The site on this nucleoside 2-deoxyribosyltransferase, from the Microgenomates group, is a largely hydrophobic patch of helix and strand bordered by loops bearing polar and charged side chains. A binder has to cover the nonpolar surface while accommodating the groups around its rim.

The target sequence, which may be one domain of the protein, is: MKIYFSAPISNVEKSAMDRYTLIVRTLKDLGHNILYDHLLNKNKEFLNRQTPKESLENQRLMTKRKNQADLIIIEASTPSFGIGQEIAYSLQNNKQVIILYLKGHKPHILQDEGQDLLFIHEYSLQDLSGTLSEAIEEAREKVDVRFNFYISPEIGRYLDWVSQTKKLPRSVFLRGLVEKHMRSDKEYKD

The starting minibinder, 63 residues long, is: QDKRLEAAFFFMLAGFYYSLERGELTPEEYEKFKDFAKKFNSPSIQKLIEEAIKAYEEYKKKQ

Folding the sequences together gives this model.
């Protein structure tokens, strides 16, 4: 998927910037195309020294990349006015939004899981890849083609066992099997 | 729809107070907050908006 990643970069600790880097790297390792603000690796001094022209050019680039994205992922462990603006903008443009926060940094006002197009997930560094995979698959179910077919009771029992054992929805496991076969099928290209 | 926009409002509100406490809230951010807040008529949200406006007026006096 084409994913735009966003997070607060003003007045954040280096550990937050390190987490953002790890999130982007993990998303790439999962096979996603990451569209993100190239300023994520810039320090506060650089951001404060931008001319009005440079600032406008960066805003235009970010808007273009957000419009190209299939999914918006936002790391919200640090409170930011810009996060709320980002969420509102993305929803108004019918983009799906995943919100991540680090364990122990739950946003104070957050009550329940997200609605249509808005998904909220707590993560730890240890479970980041699993959390991202789960969050993306939940968002994907709202854009993917629904396909239904009958399965034998034997297949049903196996899927239930796998789902319980691997902590995965049955649909996620099945889709993963088909995707693996697609990648190895020498007769299927493009 | 309203629940999704309410989530956006609450994240803006959290950021509003975070910036206010740190002395980093700009007049432009305040105006954007007020403009977005107009979308909500819930009494509980209106109370939160009124509290935020009062907090900004005190913050402005310290500037």
């Amino acid at each position: 998927m084409k994913i735009y990643f966003s997070a607060p970069i003003s007045n954040v600790e280096k550990s937050a910037m390190d987490r953002y880097t790890l999130i982007v790297r993990t998303l790439k390792d999962l096979g996603h195309n990451i569209l993100y603000d190239h300023l994520l690796n810039k320090n506060k001094e650089f951001l404060n020294r931008q001319t009005p022209k440079e600032s406008l050019e960066n805003q235009r680039l970010m808007t273009k990349r957000k419009n190209q994205a299939d999914l918006i992922i936002i790391e919200a462990s640090t409170p930011s006015f810009g996060i709320g603006q980002e969420i509102a903008y993305s929803l108004q443009n019918n983009k799906q939004v995943i919100i991540l926060y680090l364990k122990g940094h739950k946003p104070h006002i957050l009550q329940d899981e997200g609605q249509d197009l808005l998904f909220i997930h707590e993560y730890s560094l240890q479970d980041l890849s699993g959390t991202l995979s789960e969050a993306i698959e939940e968002a994907r179910e709202k854009v993917d083609v629904r396909f239904n077919f009958y399965i034998s009771p034997e297949i049903g029992r196996y899927l239930d066992w796998v789902s319980q054992t691997k902590k995965l929805p049955r649909s996620v496991f099945l889709r993963g099997l088909v995707e693996k076969h697609m990648r190895s099928d020498k007769e299927y290209k493009d | 729809q309203d629940k999704r926009l309410e989530a956006a409002f609450f994240f803006m509100l959290a950021g509003f107070y975070y910036s206010l406490e740190r002395g980093e809230l700009t007049p432009e951010e305040y105006e954007k907050f007020k403009d977005f807040a107009k979308k909500f008529n819930s009494p509980s949200i209106q109370k939160l908006i009124e509290e935020a406006i009062k907090a900004y007026e005190e913050y402005k006096k310290k500037q």

Every structure and binding outcome here is a computed prediction, with no affinity measurement behind it. The binder's first helix lies along the patch, while its second touches the target's Phe81 and Ala88. A script chooses the replacements, always in the binder, and each trial is compared with the parent sequence, the best design up to that point.

Trial 1 puts asparagine in place of Ala8 and tyrosine in place of Met12, and predicted binding is far weaker. In the parent, Ala8 sits against the target's Ile87 and Ala88, and Met12 against its Phe81, Gly84 and Gln85. The variant cannot be placed reliably. Larger, more polar side chains may fit poorly against this helix, though either replacement could be responsible.

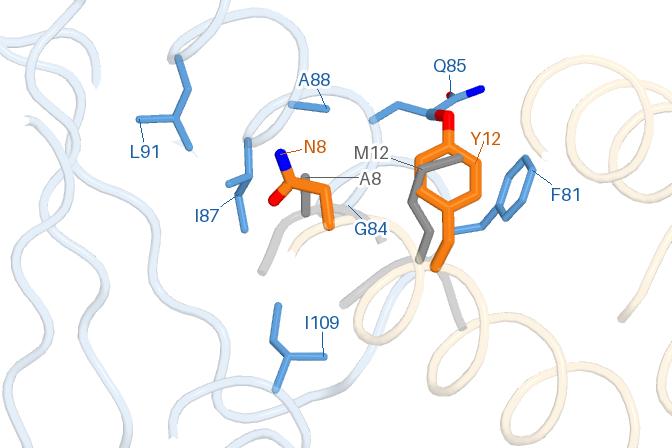
Asparagine for Ala8 and tyrosine for Met12 near target Phe81, Gly84, Ile87 and Ala88, with old side chains gray, new ones orange and target residues blue. Only one of the repeated predictions is pictured each time, with dashes for its possible hydrogen bonds; the discussion ignores those that don't recur across predictions.

Phenylalanine in place of Tyr18, in trial 2, is predicted to be neutral and is not kept. The ring still meets the target's Pro79 but loses Thr78, suggesting that the hydroxyl adds little in this parent.

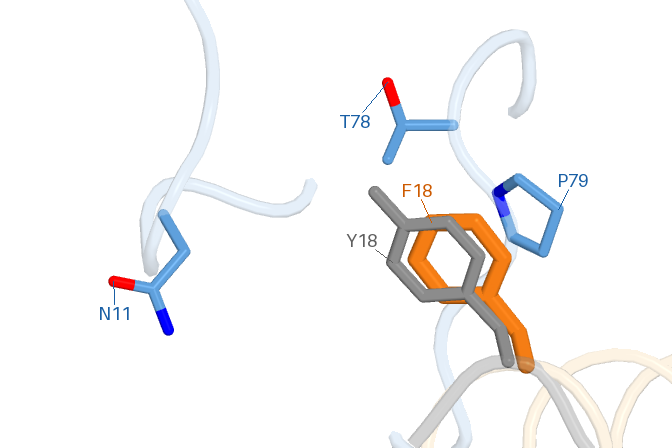
Phenylalanine for Tyr18, with target Asn11, Thr78 and Pro79.

With leucine in place of Phe11 and valine in place of Ala14, trial 3 gives a poorer predicted binder. Phe11 occupies a hydrophobic pocket formed by the target's Ala76, Ile87, Ile99, Pro107 and Leu110, while Ala14 only grazes its Pro79 and Ile109. No dependable binding geometry emerges. Leucine may have the wrong shape for the pocket, or valine may crowd its edge.

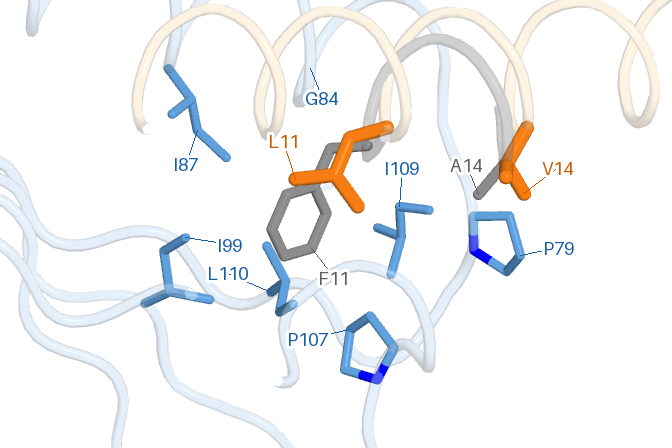
Leucine for Phe11 and valine for Ala14, with target Pro79, Ile87, Ile99 and Leu110.

Trial 4, valine in place of Ala7 and leucine in place of Gly15, underperforms badly in silico. Ala7 rests on the target's Leu118, and Gly15 lies just off its Pro79, Ser80 and Phe81. The variant's position is uncertain, but a leucine where glycine allows such close approach could plausibly push the helix away.

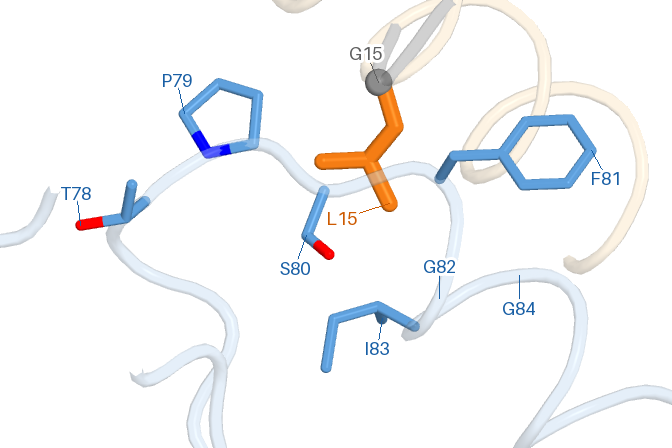
Leucine for Gly15, with the variant laid onto the earlier design's pose, beside target Pro79, Ser80 and Phe81.

In trial 5, phenylalanine in place of Leu5 is predicted to be beneficial. Leucine hardly reaches the target's Leu91, whereas the ring lies across Ala88, Leu91 and Gln92. The longer reach probably buries more of that helix face, and Phe5 enters the parent sequence.

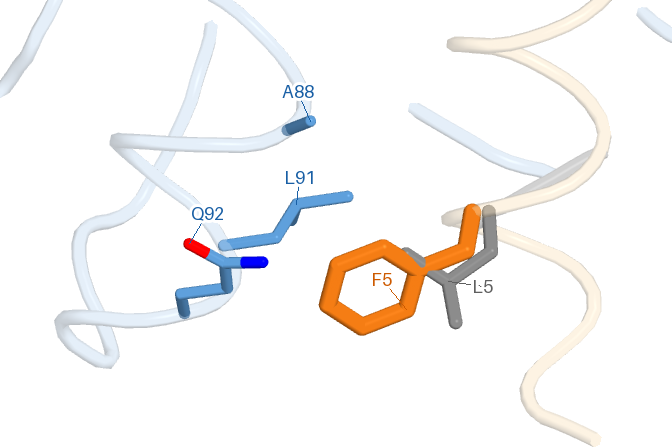
Phenylalanine for Leu5, with target Ala88, Leu91 and Gln92.

Trial 6 places phenylalanine at both Ala7 and Leu25, and predicted binding is weaker. Position 7 moves from the target's Leu117 to Leu118, and Phe25, in the binder's loop, gains a contact with the target's Phe81. These contacts do not explain the loss.

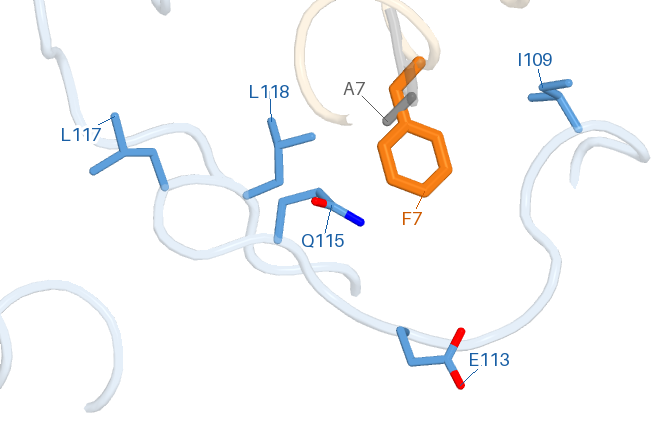
Phenylalanine for Ala7, with target Leu117 and Leu118.

Methionine in place of Phe5 with aspartate in place of Ala14, trial 7, leaves predicted binding about the same, so the parent stands. Methionine covers the same target residues as the ring, suggesting that aromaticity is dispensable here. Asp14 only skims the target's Pro79 and His108.

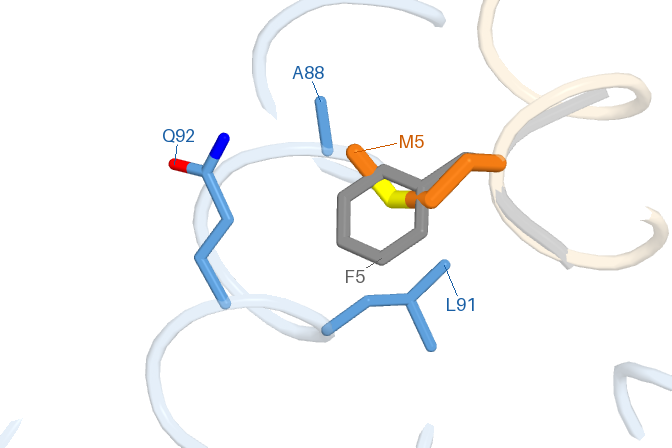
Methionine for Phe5, with target Ala88, Leu91 and Gln92.

Trial 8 tests aspartate in place of Phe5, which is predicted to be deleterious. The short, charged side chain gives up the target's Ala88 and Leu91 and scarcely reaches Gln92. The binder's Arg4 leaves target Leu118 and gains hydrogen bonds to Gln115 and the Leu91 backbone, but these apparently cannot repay the lost nonpolar cover.

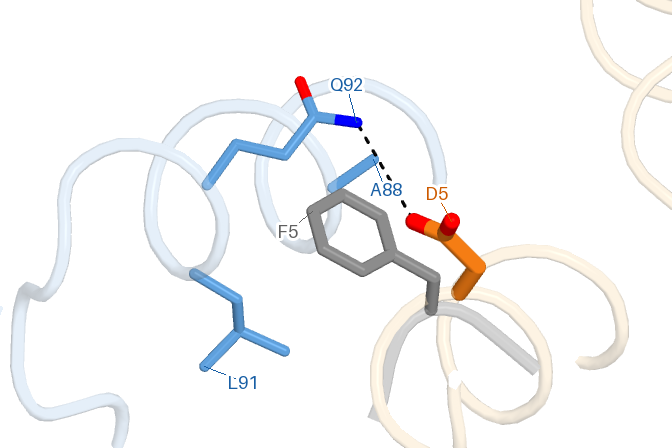
Aspartate for Phe5, with target Ala88, Leu91 and Gln92.

Asparagine in place of Phe11 and aspartate in place of Glu29 make trial 9 a much poorer predicted binder. In this parent, Phe11 lies among the target's Ile83, Ile87, Pro107 and Ile109, while Glu29 only brushes its Phe81. The variant has no trustworthy placement. An amide in a hydrophobic pocket is the likelier cause, since burial costs it hydrogen bonds to water.

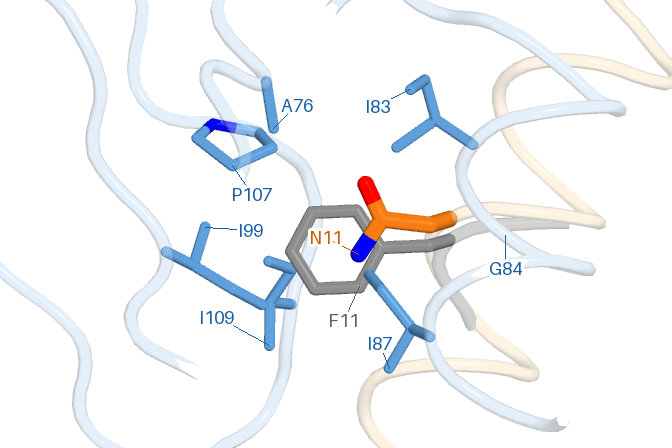
Asparagine for Phe11, with target Ile83, Ile87, Pro107 and Ile109.

Trial 10, histidine in place of Arg22, performs much like the parent in silico and is set aside. Arginine's marginal contact with the target's Asn11 disappears at no evident cost.

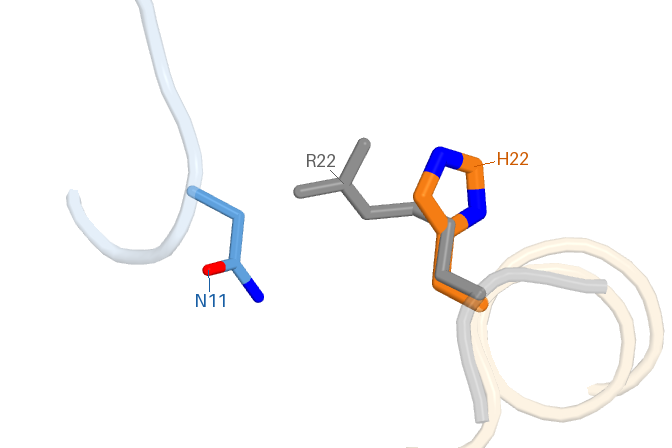
Histidine for Arg22, with target Asn11.

Trial 11 combines methionine in place of Phe5 with isoleucine in place of Phe16, and predicted binding is stronger. Met5 retains the target's Ala88, Leu91 and Gln92, and Ile16 reaches its Phe81, where Phe16 had no lasting contact. The binder's Arg4 loses target Leu118. Since methionine was part of a neutral pair in trial 7, Ile16 is the likelier contributor, though it is not tested alone. Both are carried forward.

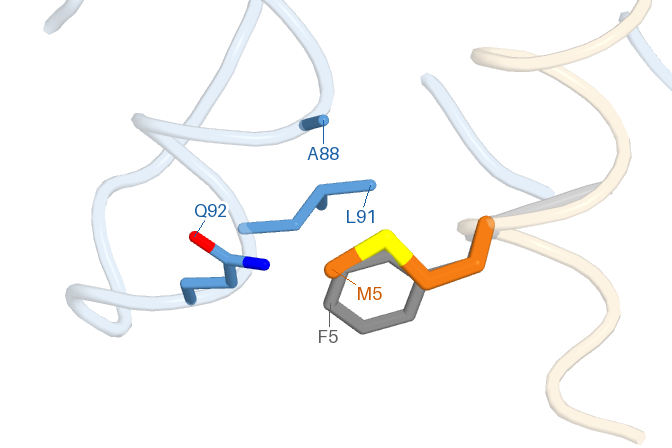
Methionine for Phe5, with target Ala88, Leu91 and Gln92.

With tyrosine in place of Phe10 and aspartate in place of Glu24, trial 12 outperforms the parent in silico. Tyr10 extends the ring's contact from the target's Ile109 to Leu110 as well, and Asp24 preserves the hydrogen bond to its Asn11. Broader packing or a shorter, less mobile acid could account for the gain, and both join the parent sequence.

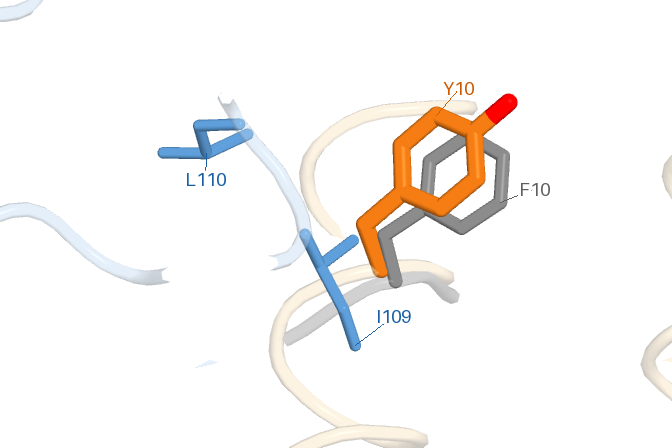
Tyrosine for Phe10, with target Ile109 and Leu110.

Trial 13 sets phenylalanine in place of Tyr10 and glutamine in place of Phe33, a pair predicted to be strongly deleterious. The binding arrangement becomes uncertain. Earlier parents tolerate Phe10, so suspicion falls on losing Phe33, which lies against the target's Phe81 and may also brace the binder's helices.

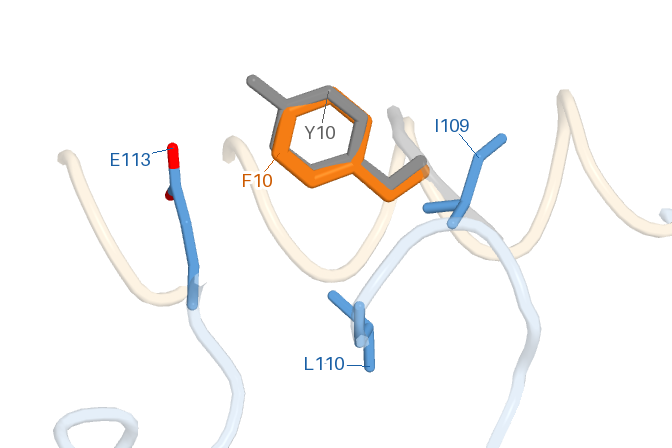
Phenylalanine for Tyr10, with target Ile109, Leu110 and Glu113.

In trial 14, tyrosine in place of Lys3 and histidine in place of Phe11 give far weaker predicted binding. Position 3 stays peripheral, shifting from the target's Asp116 to Gln115. His11 keeps target Ile87 and Leu110 but loses Ala76, Ile83, Ile99 and Pro107. Its polar ring probably suits the pocket poorly.

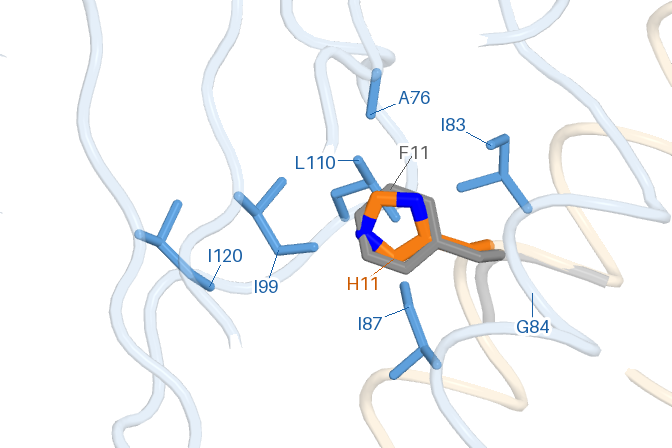
Histidine for Phe11, with target Ile83, Ile87, Ile99 and Leu110.

Valine in place of Ala7 and methionine in place of Leu13 make trial 15 a poorer predicted binder. Val7 gains contacts with the target's Gly114 and Leu118, and Met13 retains its Ile109, but the binder's Phe11 loses target Ile83. Extra bulk at position 7 may shift the helix, which would also fit trials 4 and 6, although none isolates that position.

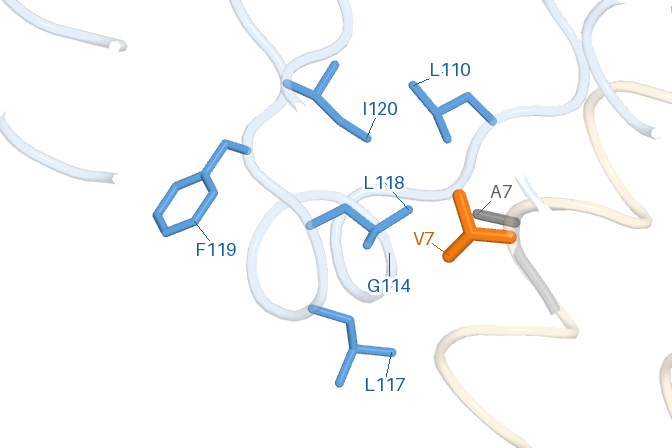
Valine for Ala7, with target Gly114, Leu117 and Leu118.

Trial 16, lysine in place of Met5 and leucine in place of Phe33, underperforms by a wide margin in silico. Lys5 abandons the target's Ala88 and Leu91, and Leu33 barely reaches its Phe81. Nonpolar cover thins at both sites, and either could matter.

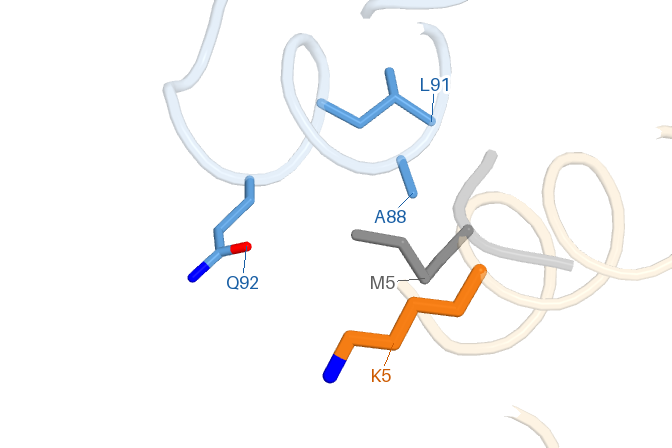
Lysine for Met5, with target Ala88, Leu91 and Gln92.

Trial 17 brings isoleucine in place of Phe11 and histidine in place of Arg22, yielding a better predicted binder, and both are kept. Ile11 touches less of the target's pocket, settling on Gly84, Ile87 and Leu110, and the binder's Ala8 loses Ile87. However, His22 now rests against the target's Asn11, and the binder's Tyr18 hydrogen-bonds to that residue's backbone. The binder's Arg4 also gains target Gln115 and a hydrogen bond to the Asp116 backbone.

Histidine alone was neutral in an earlier parent, so isoleucine may be reseating the helix, or the pair may act together. Given leucine's showing in trial 3, shape could matter as well as hydrophobicity.

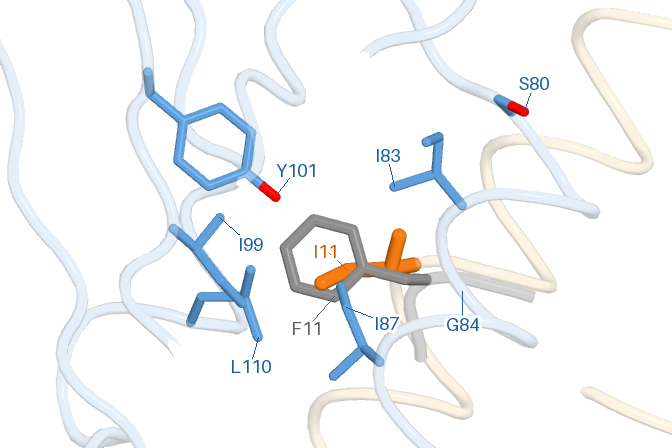
Isoleucine for Phe11, with target Gly84, Ile87 and Leu110.

Serine in place of Tyr10 and aspartate in place of Gly23, in trial 18, are predicted to be strongly deleterious. Ser10 still touches the target's Ile109 and hydrogen-bonds to its backbone, but loses Leu110. The binder's Arg4 loses its bond to target Asp116, and Ile11 trades target Ile87 for Ile83 and Ile99 as Ala8 regains Ile87. Position 23 has no steady target contact either way. Removing the ring may shift the helix, or losing glycine may strain the binder's loop.

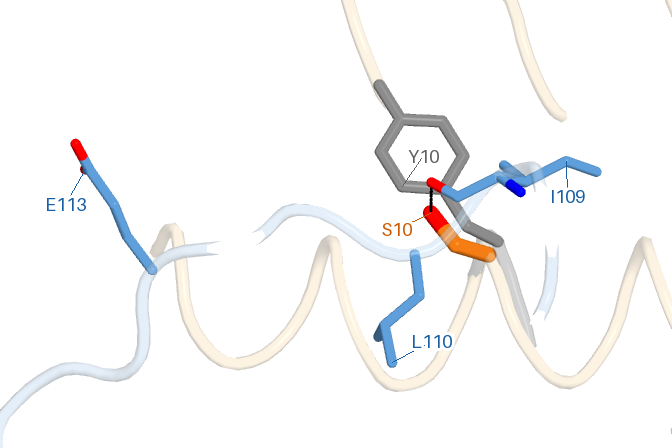
Serine for Tyr10, with target Ile109, Leu110 and Glu113.

The best design overall comes from trial 17 and carries Met5, Tyr10, Ile11, Ile16, His22 and Asp24. Its interface is modelled with confidence, and it is a far better predicted binder than the start.

Its sequence is: QDKRMEAAFYIMLAGIYYSLEHGDLTPEEYEKFKDFAKKFNSPSIQKLIEEAIKAYEEYKKKQ

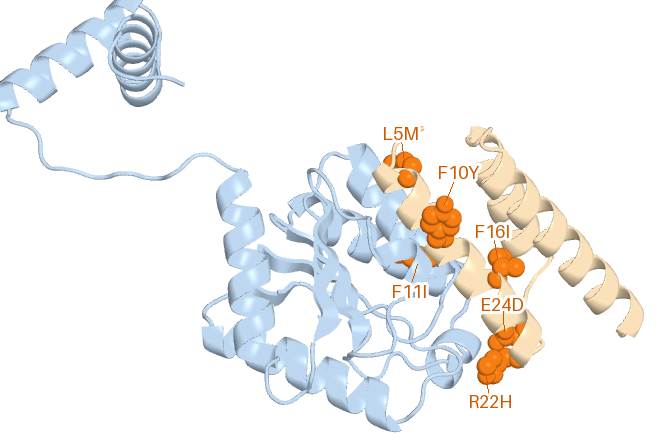
The final complex, with the target pale blue, the binder pale orange and side chains that differ from the start as orange spheres.

The predictions favor a continuous nonpolar face on the binder's first helix. They support methionine or phenylalanine at position 5 over the target's Ala88, Leu91 and Gln92, an aromatic ring at 10 against its Ile109 and Leu110, and isoleucine or phenylalanine at 11 beside its Ile87. The binder's Met12, Ile16 and Phe33 gather around the target's Phe81. At the rim, the binder's Arg4 bonds to the target's Asp116 backbone, Tyr18, His22 and Asp24 engage its Asn11, and Asp24 forms a salt bridge with its Lys44. The binder's Glu6 sits near the like-charged target Glu113, a possible repulsion that remains untested.

The clearest thing to avoid is aspartate at position 5. On the less certain evidence of paired replacements, the predictions also disfavor lysine at 5, serine at 10, polar side chains or leucine at 11, loss of the ring at 33, and added bulk at 7, 8 and 15.